Target, nitrile hydratase subunit beta from a Betaproteobacteria bacterium: MPYNVIVSMRWQPGQILRVRPISRLGHSRTPGFIEGKIGRVVRDWGDFPDPEELARGNQSAPLVGVYLLEFDPSELWPQKGVRHEHRVLVDVFSPNLEPL

Starting antibody Fv, numbered sequentially along each chain: VH: EVQLLESGGGLVQPGGSLRLSCAVSGIPITLHIMNWVRQAPGKGLEWIGIIFGAGFTFYATWAKGRFTISRDNSKNTVYLQMNSLRAEDTAVYYCARNNQTGRIPFALDLWGQGTLVTVSS VL: DIQMTQSPSSVSASVGDRVTITCQSSPSVDVNRISWYQQKPGKAPKLLIYEYNKLQSGVPSRFSGSGSGTDFTLTISSLQPEDFATYYCGGADTYTQELTFGGGTKVEIK

A model of the two together, with the target as the first chain:
């Protein structure tokens, strides 16, 4: 199999995922405030070259899923309580996501 | 009704900068992938790049470094910042939306009317 | 980078004619990455076909797409007066996801 052709798991809109607490690549495009947090899939954007691999100079970056995730503010900042009614949206790449 | 309306085109000197706007009505841009595409007079279509719902971007290799796509979700507007402009950047600039049904289809199913940028002394 | 080579560059045809436009990718692409667009003078492109053979909503059934591997075809089964336009194929690079368009085919009245 070509290295940049992978069988990716597709998450569905509405599905609840956890953002991995620590990037497996050692450097992450995942914002720190969502690491370890639980969010809901809003959109499946499809497969794109892994931006963490592109940033490392890998021109053969594998394709990874890109998802729009929605986070409840109370999940992001539980010690301060619910700050606002607005949900937080972040684009997250599939290597940084795991099922509950 | 969904509409995309580009603006901000005009005459600019070589080496100059210009920011284009794509005002979107009828849909929240946070739920769509938005593109910029250009077309030089009498020429074909050339893809510039995309911006995802929460702001992540990818660009054509030739556009990296000079062109930046951004969005303002509160204004439901996508932007194209163009720097170090050259005569070959003269074109009509379109914004467009990806067709979406499950996995991303790589088709552009809705286009704005375009805005003309002319780079000339 | 994917190259999309479109032919012919122009075709002269009459109302009622069958028109065939071809597009070759280099390298080959998954068919789901191929689309076709129509553009009239002074207007934005309009999507006709997505995923190589799927008709966009609102597009007349006289338009069809086919192909595989490197070779893709747009067919207009019976040309109508409103079909005189320029047609573009589009293909998404398998590895970079960059969208590339063919050079266009102008369909003109004979």
């Amino acid at each position: 199999m070509p290295y940049n052709v992978i069988v990716s798991m597709r998450w569905q809109p509405g599905q609840i995922l956890r953002v991995r607490p620590i990037s497996r690549l050692g450097h992450s495009r995942t914002p720190g405030f969502i690491e370890g947090k639980i969010g809901r899939v809003v959109r499946d954007w499809g497969d794109f070259p892994d931006p963490e691999e592109l940033a490392r100079g890998n021109q053969s970056a594998p394709l990874v899923g890109v998802y729009l995730l929605e986070f409840d503010p109370s999940e992001l900042w539980p010690q301060k309580g619910v700050r606002h009614e607005h949900r937080v949206l972040v684009d997250v790449f599939s290597p940084n996501l795991e099922p509950l | 009704e969904v509409q995309l309306l580009e603006s901000g085109g005009g005459l600019v000197q070589p080496g100059g900068s210009l920011r284009l706007s794509c005002a979107v009505s009828g849909i929240p841009i946070t739920l769509h992938i938005m593109n910029w595409v250009r077309q030089a007079p009498g020429k074909g279509l050339e893809w510039i790049g995309i911006i995802f719902g929460a702001g992540f971007t990818f660009y054509a290799t030739w556009a990296k470094g000079r062109f930046t796509i951004s969005r303002d979700n509160s204004k439901n507007t996508v932007y194209l910042q163009m720097n170090s402009l050259r005569a070959e950047d003269t074109a009509v600039y379109y914004c467009a939306r990806n067709n979406q049904t499950g996995r991303i289809p790589f088709a552009l199913d809705l286009w704005g009317q375009g805005t003309l940028v002319t780079v000339s002394s | 980078d994917i190259q999309m080579t479109q032919s012919p560059s122009s075709v002269s045809a009459s109302v009622g004619d069958r028109v065939t436009i071809t597009c070759q990718s280099s390298p080959s692409v998954d068919v789901n990455r191929i689309s076709w667009y129509q553009q009239k003078p002074g207007k934005a492109p309009k999507l006709l076909i997505y995923e190589y053979n799927k008709l966009q909503s609102g597009v007349p059934s006289r338009f069809s797409g086919s192909g595989s591997g490197t070779d893709f075809t747009l067919t207009i089964s019976s040309l109508q007066p409103e079909d005189f336009a320029t047609y573009y194929c589009g293909g998404a690079d398998t590895y970079t996801q960059e969208l590339t368009f063919g050079g266009g085919t102008k369909v003109e009245i004979k």

The target site lay mostly on strands, where hydrophobic W45, F48, V66 and F93 mixed with charged R43, D44, D47 and D91. The binder met it chiefly through CDR-H2, with help from CDR-H1, CDR-H3 and CDR-L3. All structures and binding outcomes here were computed, and none was measured. Each candidate was built on the best design so far, called the template, and compared with it.

## Candidate 1

Light-chain Y95R replaced a CDR-L3 tyrosine that grazed target N4, P49 and L63. The change made predicted binding little different and was not kept. The arginine hydrogen-bonded to the backbone of target Q59, perhaps too peripheral a contact to matter.

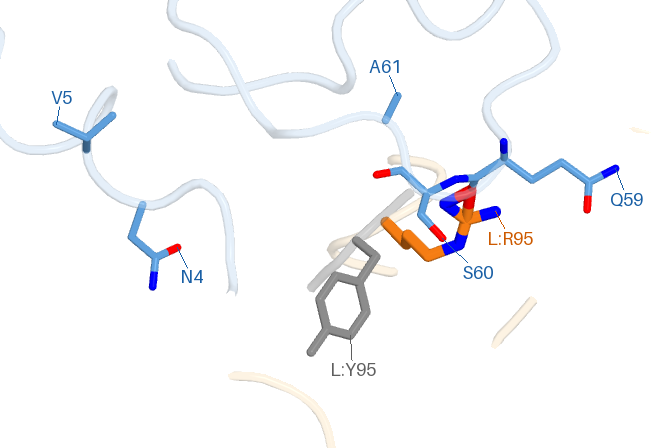
Light-chain Y95R, old side chain in gray and new in orange, with target N4, Q59 and S60 in blue. In every panel, a dashed line is a polar contact in that particular model; a bond that most other predictions lack is treated as absent in the text.

## Candidate 2

Heavy-chain G53W enlarged a CDR-H2 glycine that lightly touched target W45 and D91. Predicted affinity fell. The complex could not be modelled reliably, possibly because the loop had no room for an indole ring.

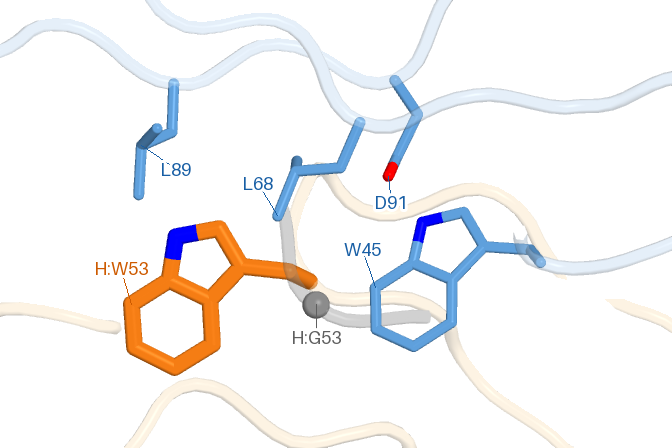
Heavy-chain G53W with target W45, L68, L89 and D91.

## Candidate 3

Heavy-chain A54L+F58L altered two CDR-H2 residues. A54 had rested on target V90 and D91, its backbone hydrogen-bonding to D91, while F58 had covered target F48 and P49. The candidate was predicted to underperform the template. No dependable pose emerged, and either crowding at 54 or the lost ring at 58 could have been responsible.

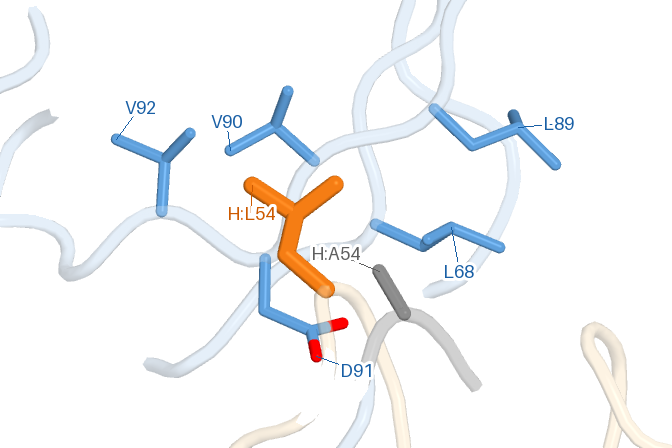
Heavy-chain A54L, laid onto the template's pose, with target L89, V90 and D91.

## Candidate 4

Heavy-chain L31R+G102S changed a CDR-H1 leucine whose backbone hydrogen-bonded to target R43 and a CDR-H3 glycine that brushed target D44. The pair made predicted binding far weaker. The binder's placement became uncertain. Repulsion between the new arginine and target R43 was plausible, but neither change was tried alone.

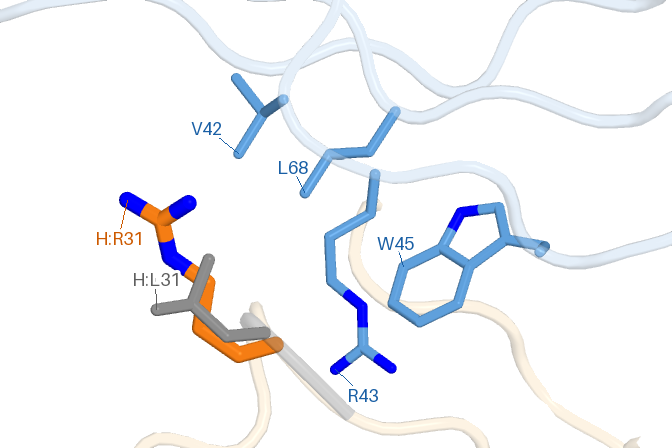
Heavy-chain L31R with target V42, R43 and W45.

## Candidate 5

Heavy-chain A54S added a hydroxyl to the alanine lying against target V90 and D91. Computed affinity dropped. The serine formed an extra hydrogen bond to D91, and heavy-chain G53 gained a backbone bond to it, but heavy-chain G55 and F56 lost theirs. The larger side chain seemed to have pushed the loop into a poorer arrangement around the aspartate.

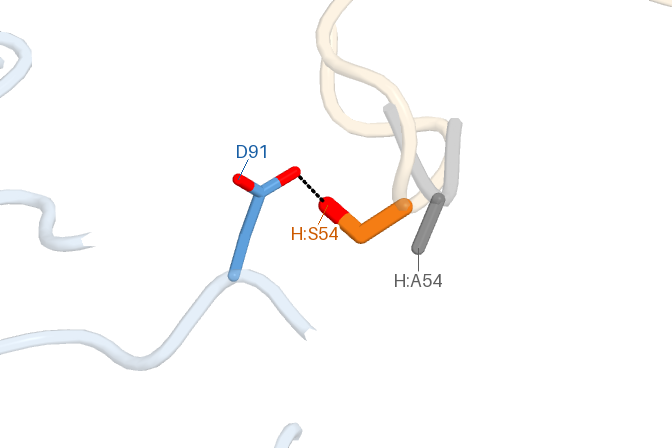
Heavy-chain A54S with target D91, the template laid onto the new pose.

## Candidate 6

Heavy-chain L31P put proline where the backbone had bonded to target R43. In the prediction, the binder fell short of the template. Its pose was unresolved, and proline's restricted backbone may have distorted CDR-H1.

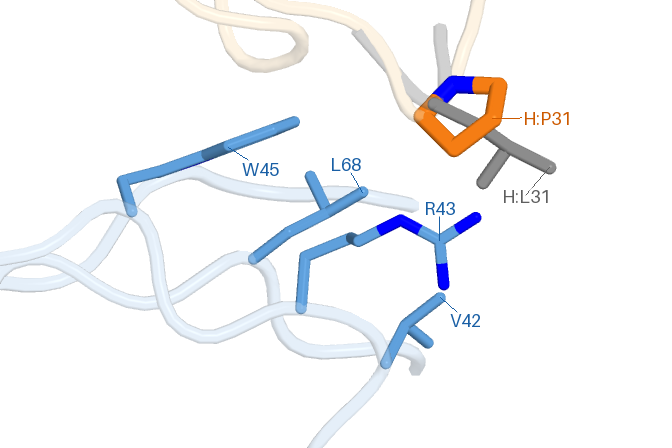
Heavy-chain L31P, laid onto the template's pose, with target V42, R43 and W45.

## Candidate 7

Heavy-chain I104P replaced a CDR-H3 isoleucine with no lasting target contact. The change made predicted binding stronger, and this candidate became the template. The proline had no consistent contact at this stage either, and heavy-chain R103 lost its salt bridge to target D47. Contacts did not explain the gain, though proline may have stiffened the loop in a useful shape.

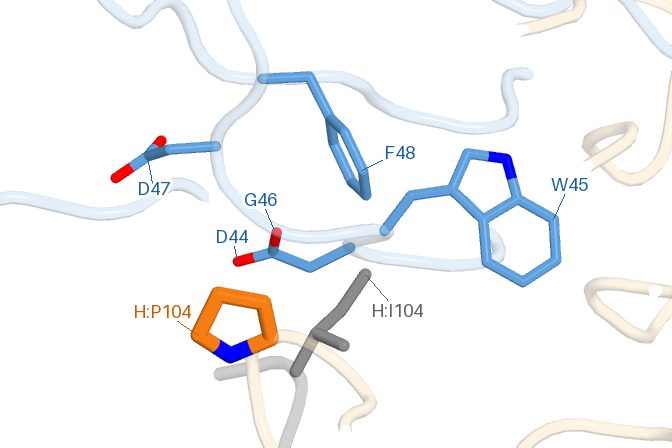
Heavy-chain I104P with target G46, D47 and F48.

## Candidate 8

Heavy-chain G53F placed a ring on the glycine that skimmed target W45, L68 and D91. Predicted affinity fell sharply. As with tryptophan, no reliable pose was found, suggesting that this turn needed glycine's small size or backbone freedom.

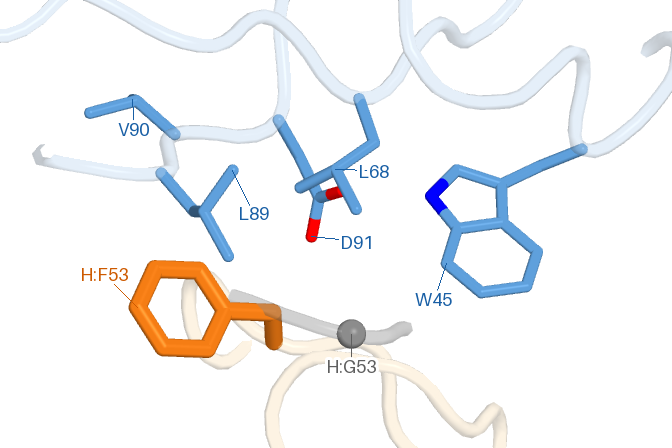
Heavy-chain G53F with target W45, L68 and D91.

## Candidate 9

Light-chain T96I changed a CDR-L3 threonine in faint contact with target P49. The candidate was expected to bind less well than the template. Isoleucine touched P49 just as faintly. Elsewhere, heavy-chain L31 lost its packing on target R43 and light-chain Q97 on target L63, but other contacts formed, leaving the cause unclear.

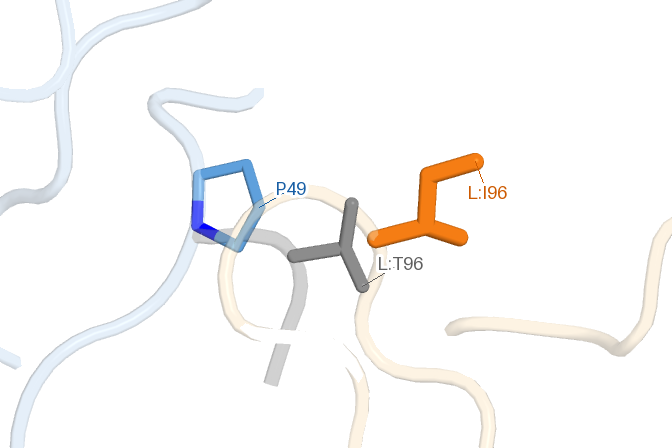
Light-chain T96I with target P49.

## Candidate 10

Light-chain T94M lengthened a CDR-L3 residue that just reached target L63. Modelled affinity stayed about where it was, and the template stood. Light-chain Y95 settled against target N4, but the methionine remained at the fringe, probably with little surface to bury.

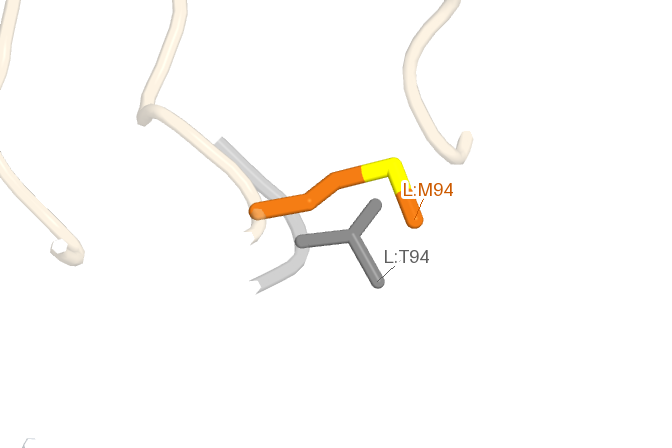
Light-chain T94M, with no target residue near enough to draw.

## Candidate 11

Heavy-chain A54G removed the methyl group from the residue packed against target V90 and D91. It made predicted binding far stronger and was carried forward with I104P. Glycine gave up that packing but kept the backbone hydrogen bond to D91. Given the serine and leucine candidates, the likeliest reading was that a side chain here hindered the turn's fit around the aspartate.

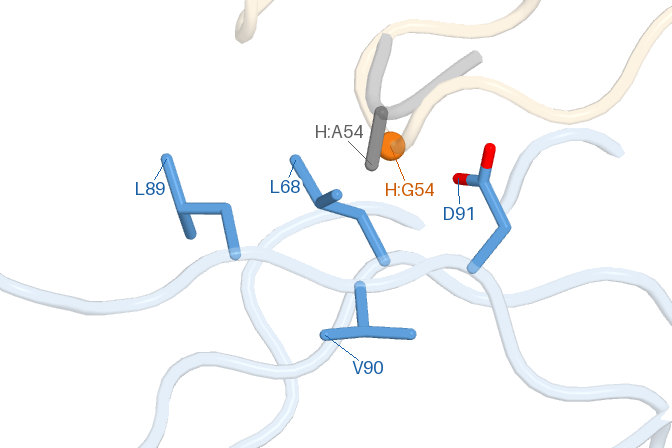
Heavy-chain A54G with target L89, V90 and D91.

## Candidate 12

Heavy-chain I33P+G55S changed a CDR-H1 isoleucine resting on target W45 and a CDR-H2 glycine whose backbone bonded to target D91. The binder was predicted to perform like the template, and neither change was kept. Both new residues preserved those contacts. Heavy-chain G54 and F56 gained contacts while heavy-chain L31 and I50 lost theirs, perhaps an even trade.

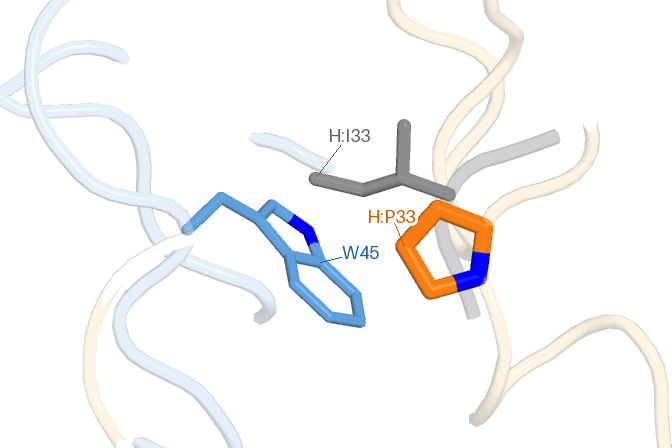
Heavy-chain I33P with target W45.

## Candidate 13

Heavy-chain L31M+G53F replaced the leucine that packed against and bonded to target R43, along with the glycine beside target W45, L68 and D91. Computed affinity dropped steeply. No trustworthy pose remained. G53F had done much the same alone on an earlier template, so it was the likelier cause.

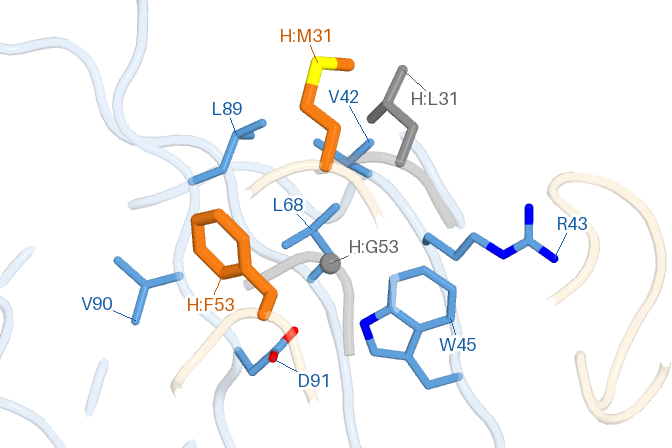
Heavy-chain L31M+G53F with target R43, W45, L68 and D91.

## Candidate 14

Heavy-chain L31E+R103D introduced two acids. L31 had contacted target R43, while R103 in CDR-H3 by now formed a salt bridge with target D44, close to the like charge of target R10. Together they made predicted binding weaker. Heavy-chain E31 kept the backbone bond but not the packing, and heavy-chain D103 held no steady contact. Lost packing or repulsion from target D44 could each have contributed.

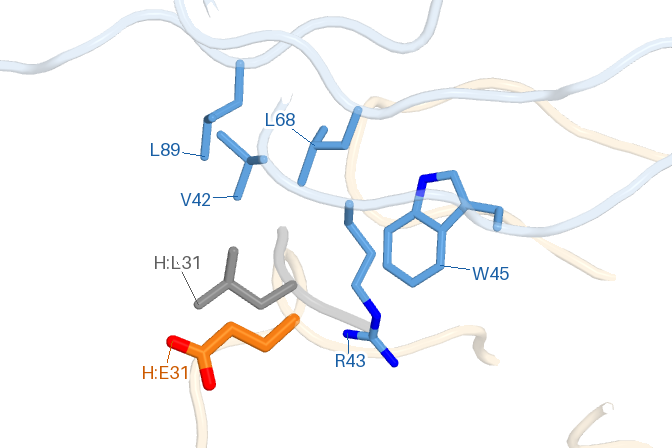
Heavy-chain L31E with target R43, W45 and L89.

## Candidate 15

Heavy-chain F52M replaced the CDR-H2 ring nestled among target W45, F48, V66 and D91. The candidate roughly matched the template in the prediction and was not adopted. Methionine reached the same residues, suggesting that hydrophobic bulk mattered more here than aromaticity.

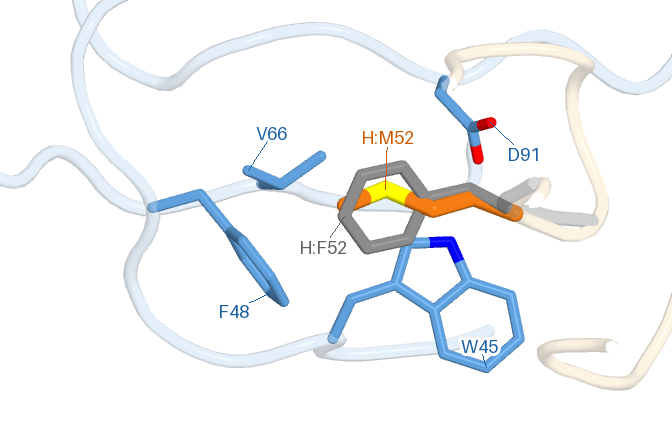
Heavy-chain F52M with target W45, F48, V66 and D91.

## Candidate 16

Heavy-chain F56Y+F58Y added hydroxyls to two CDR-H2 rings. F56 had lain against target P51, D91 and F93, with a backbone bond to D91, and F58 against target F48, P49 and L54. Predicted affinity rose, and both changes entered the template. The tyrosines kept those contacts except the one to L54, and no new hydrogen bond accounted for the gain. Polar tips may have suited partly exposed rings, but neither change could be credited separately.

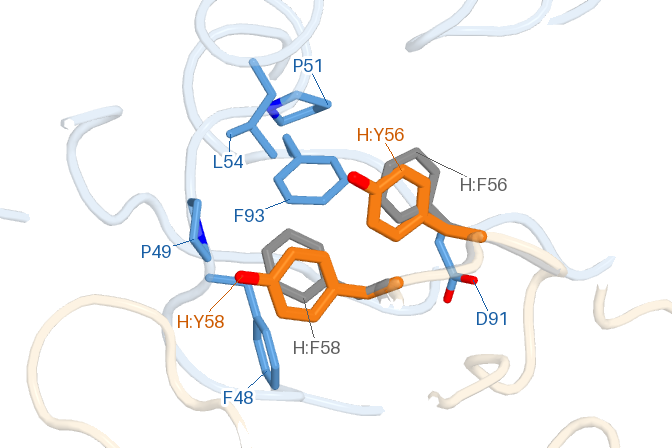
Heavy-chain F56Y+F58Y with target F48, P49, P51, D91 and F93.

## Candidate 17

Heavy-chain R103K exchanged the arginine salt-bridged to target D44 for another basic residue. It made predicted binding essentially no different, so arginine stayed. Lysine packed against D44 without the bridge, implying that the charge pair added little.

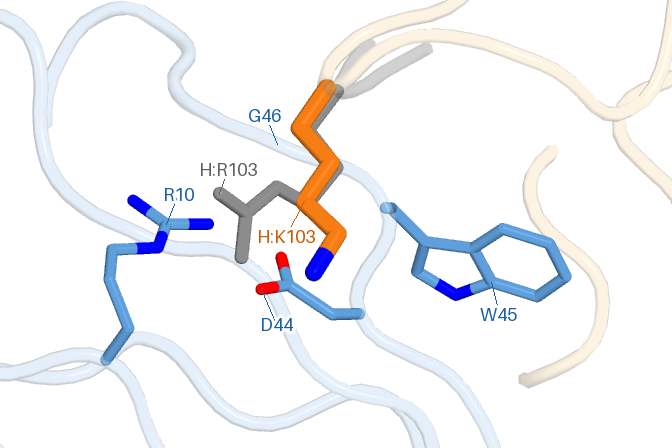
Heavy-chain R103K with target R10, D44 and G46.

## Candidate 18

Heavy-chain R103Y put a neutral ring in place of the same partner of target D44. The binder was modelled as level with the template, which was retained. Tyrosine hydrogen-bonded to target R10 and D44 and lay against D44 and G46. Heavy-chain P104, however, lost the packing it had by then acquired on target G46 and F48, possibly cancelling any benefit.

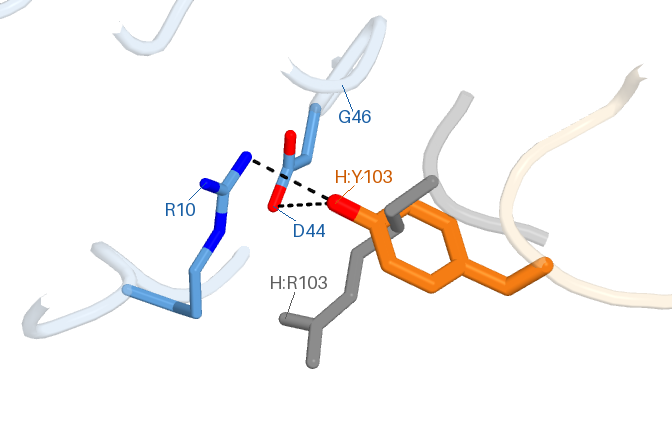
Heavy-chain R103Y with target R10, D44 and G46, the template laid onto the new pose.

## The resulting design

Candidate 16 was the best overall, carrying heavy-chain A54G+F56Y+F58Y+I104P and an unchanged light chain. It had a confidently modelled interface and was predicted to bind far better than the starting Fv.

Final sequence: VH: EVQLLESGGGLVQPGGSLRLSCAVSGIPITLHIMNWVRQAPGKGLEWIGIIFGGGYTYYATWAKGRFTISRDNSKNTVYLQMNSLRAEDTAVYYCARNNQTGRPPFALDLWGQGTLVTVSS VL: DIQMTQSPSSVSASVGDRVTITCQSSPSVDVNRISWYQQKPGKAPKLLIYEYNKLQSGVPSRFSGSGSGTDFTLTISSLQPEDFATYYCGGADTYTQELTFGGGTKVEIK

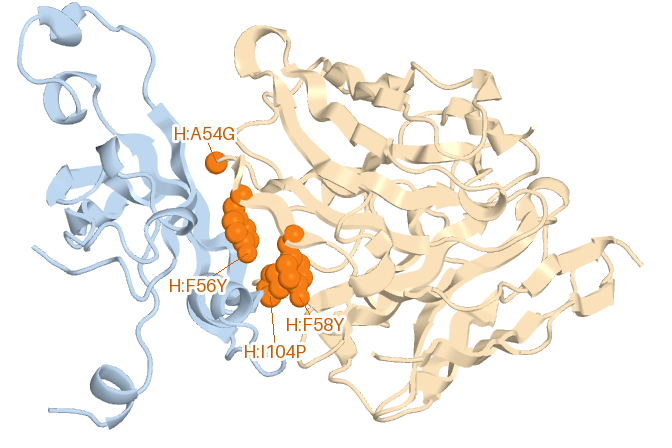
The whole final complex, with the target in pale blue, the binder in pale orange and changed side chains as orange spheres.

## What the target wanted

The predictions favored a compact CDR-H2 turn, with glycine at heavy-chain 53 and 54 and the backbone of 54 to 56 hydrogen-bonding to target D91. Around it they favored hydrophobic bulk at heavy-chain 52, either phenylalanine or methionine, against target W45, F48 and V66, and the tyrosine pair at heavy-chain 56 and 58 over target F48, P49, P51 and F93.

Proline was preferred to isoleucine at heavy-chain 104, while heavy-chain 103 accepted arginine, lysine or tyrosine. Heavy-chain L31 on target R43 and light-chain Q97 on the backbone of target D47 supported the interface.

The predictions argued against aromatic rings at heavy-chain 53, added bulk at heavy-chain 54, proline at heavy-chain 31 and isoleucine at light-chain 96. Charged residues at heavy-chain 31 and aspartate at heavy-chain 103 also looked unfavorable, though they were tried only in combinations.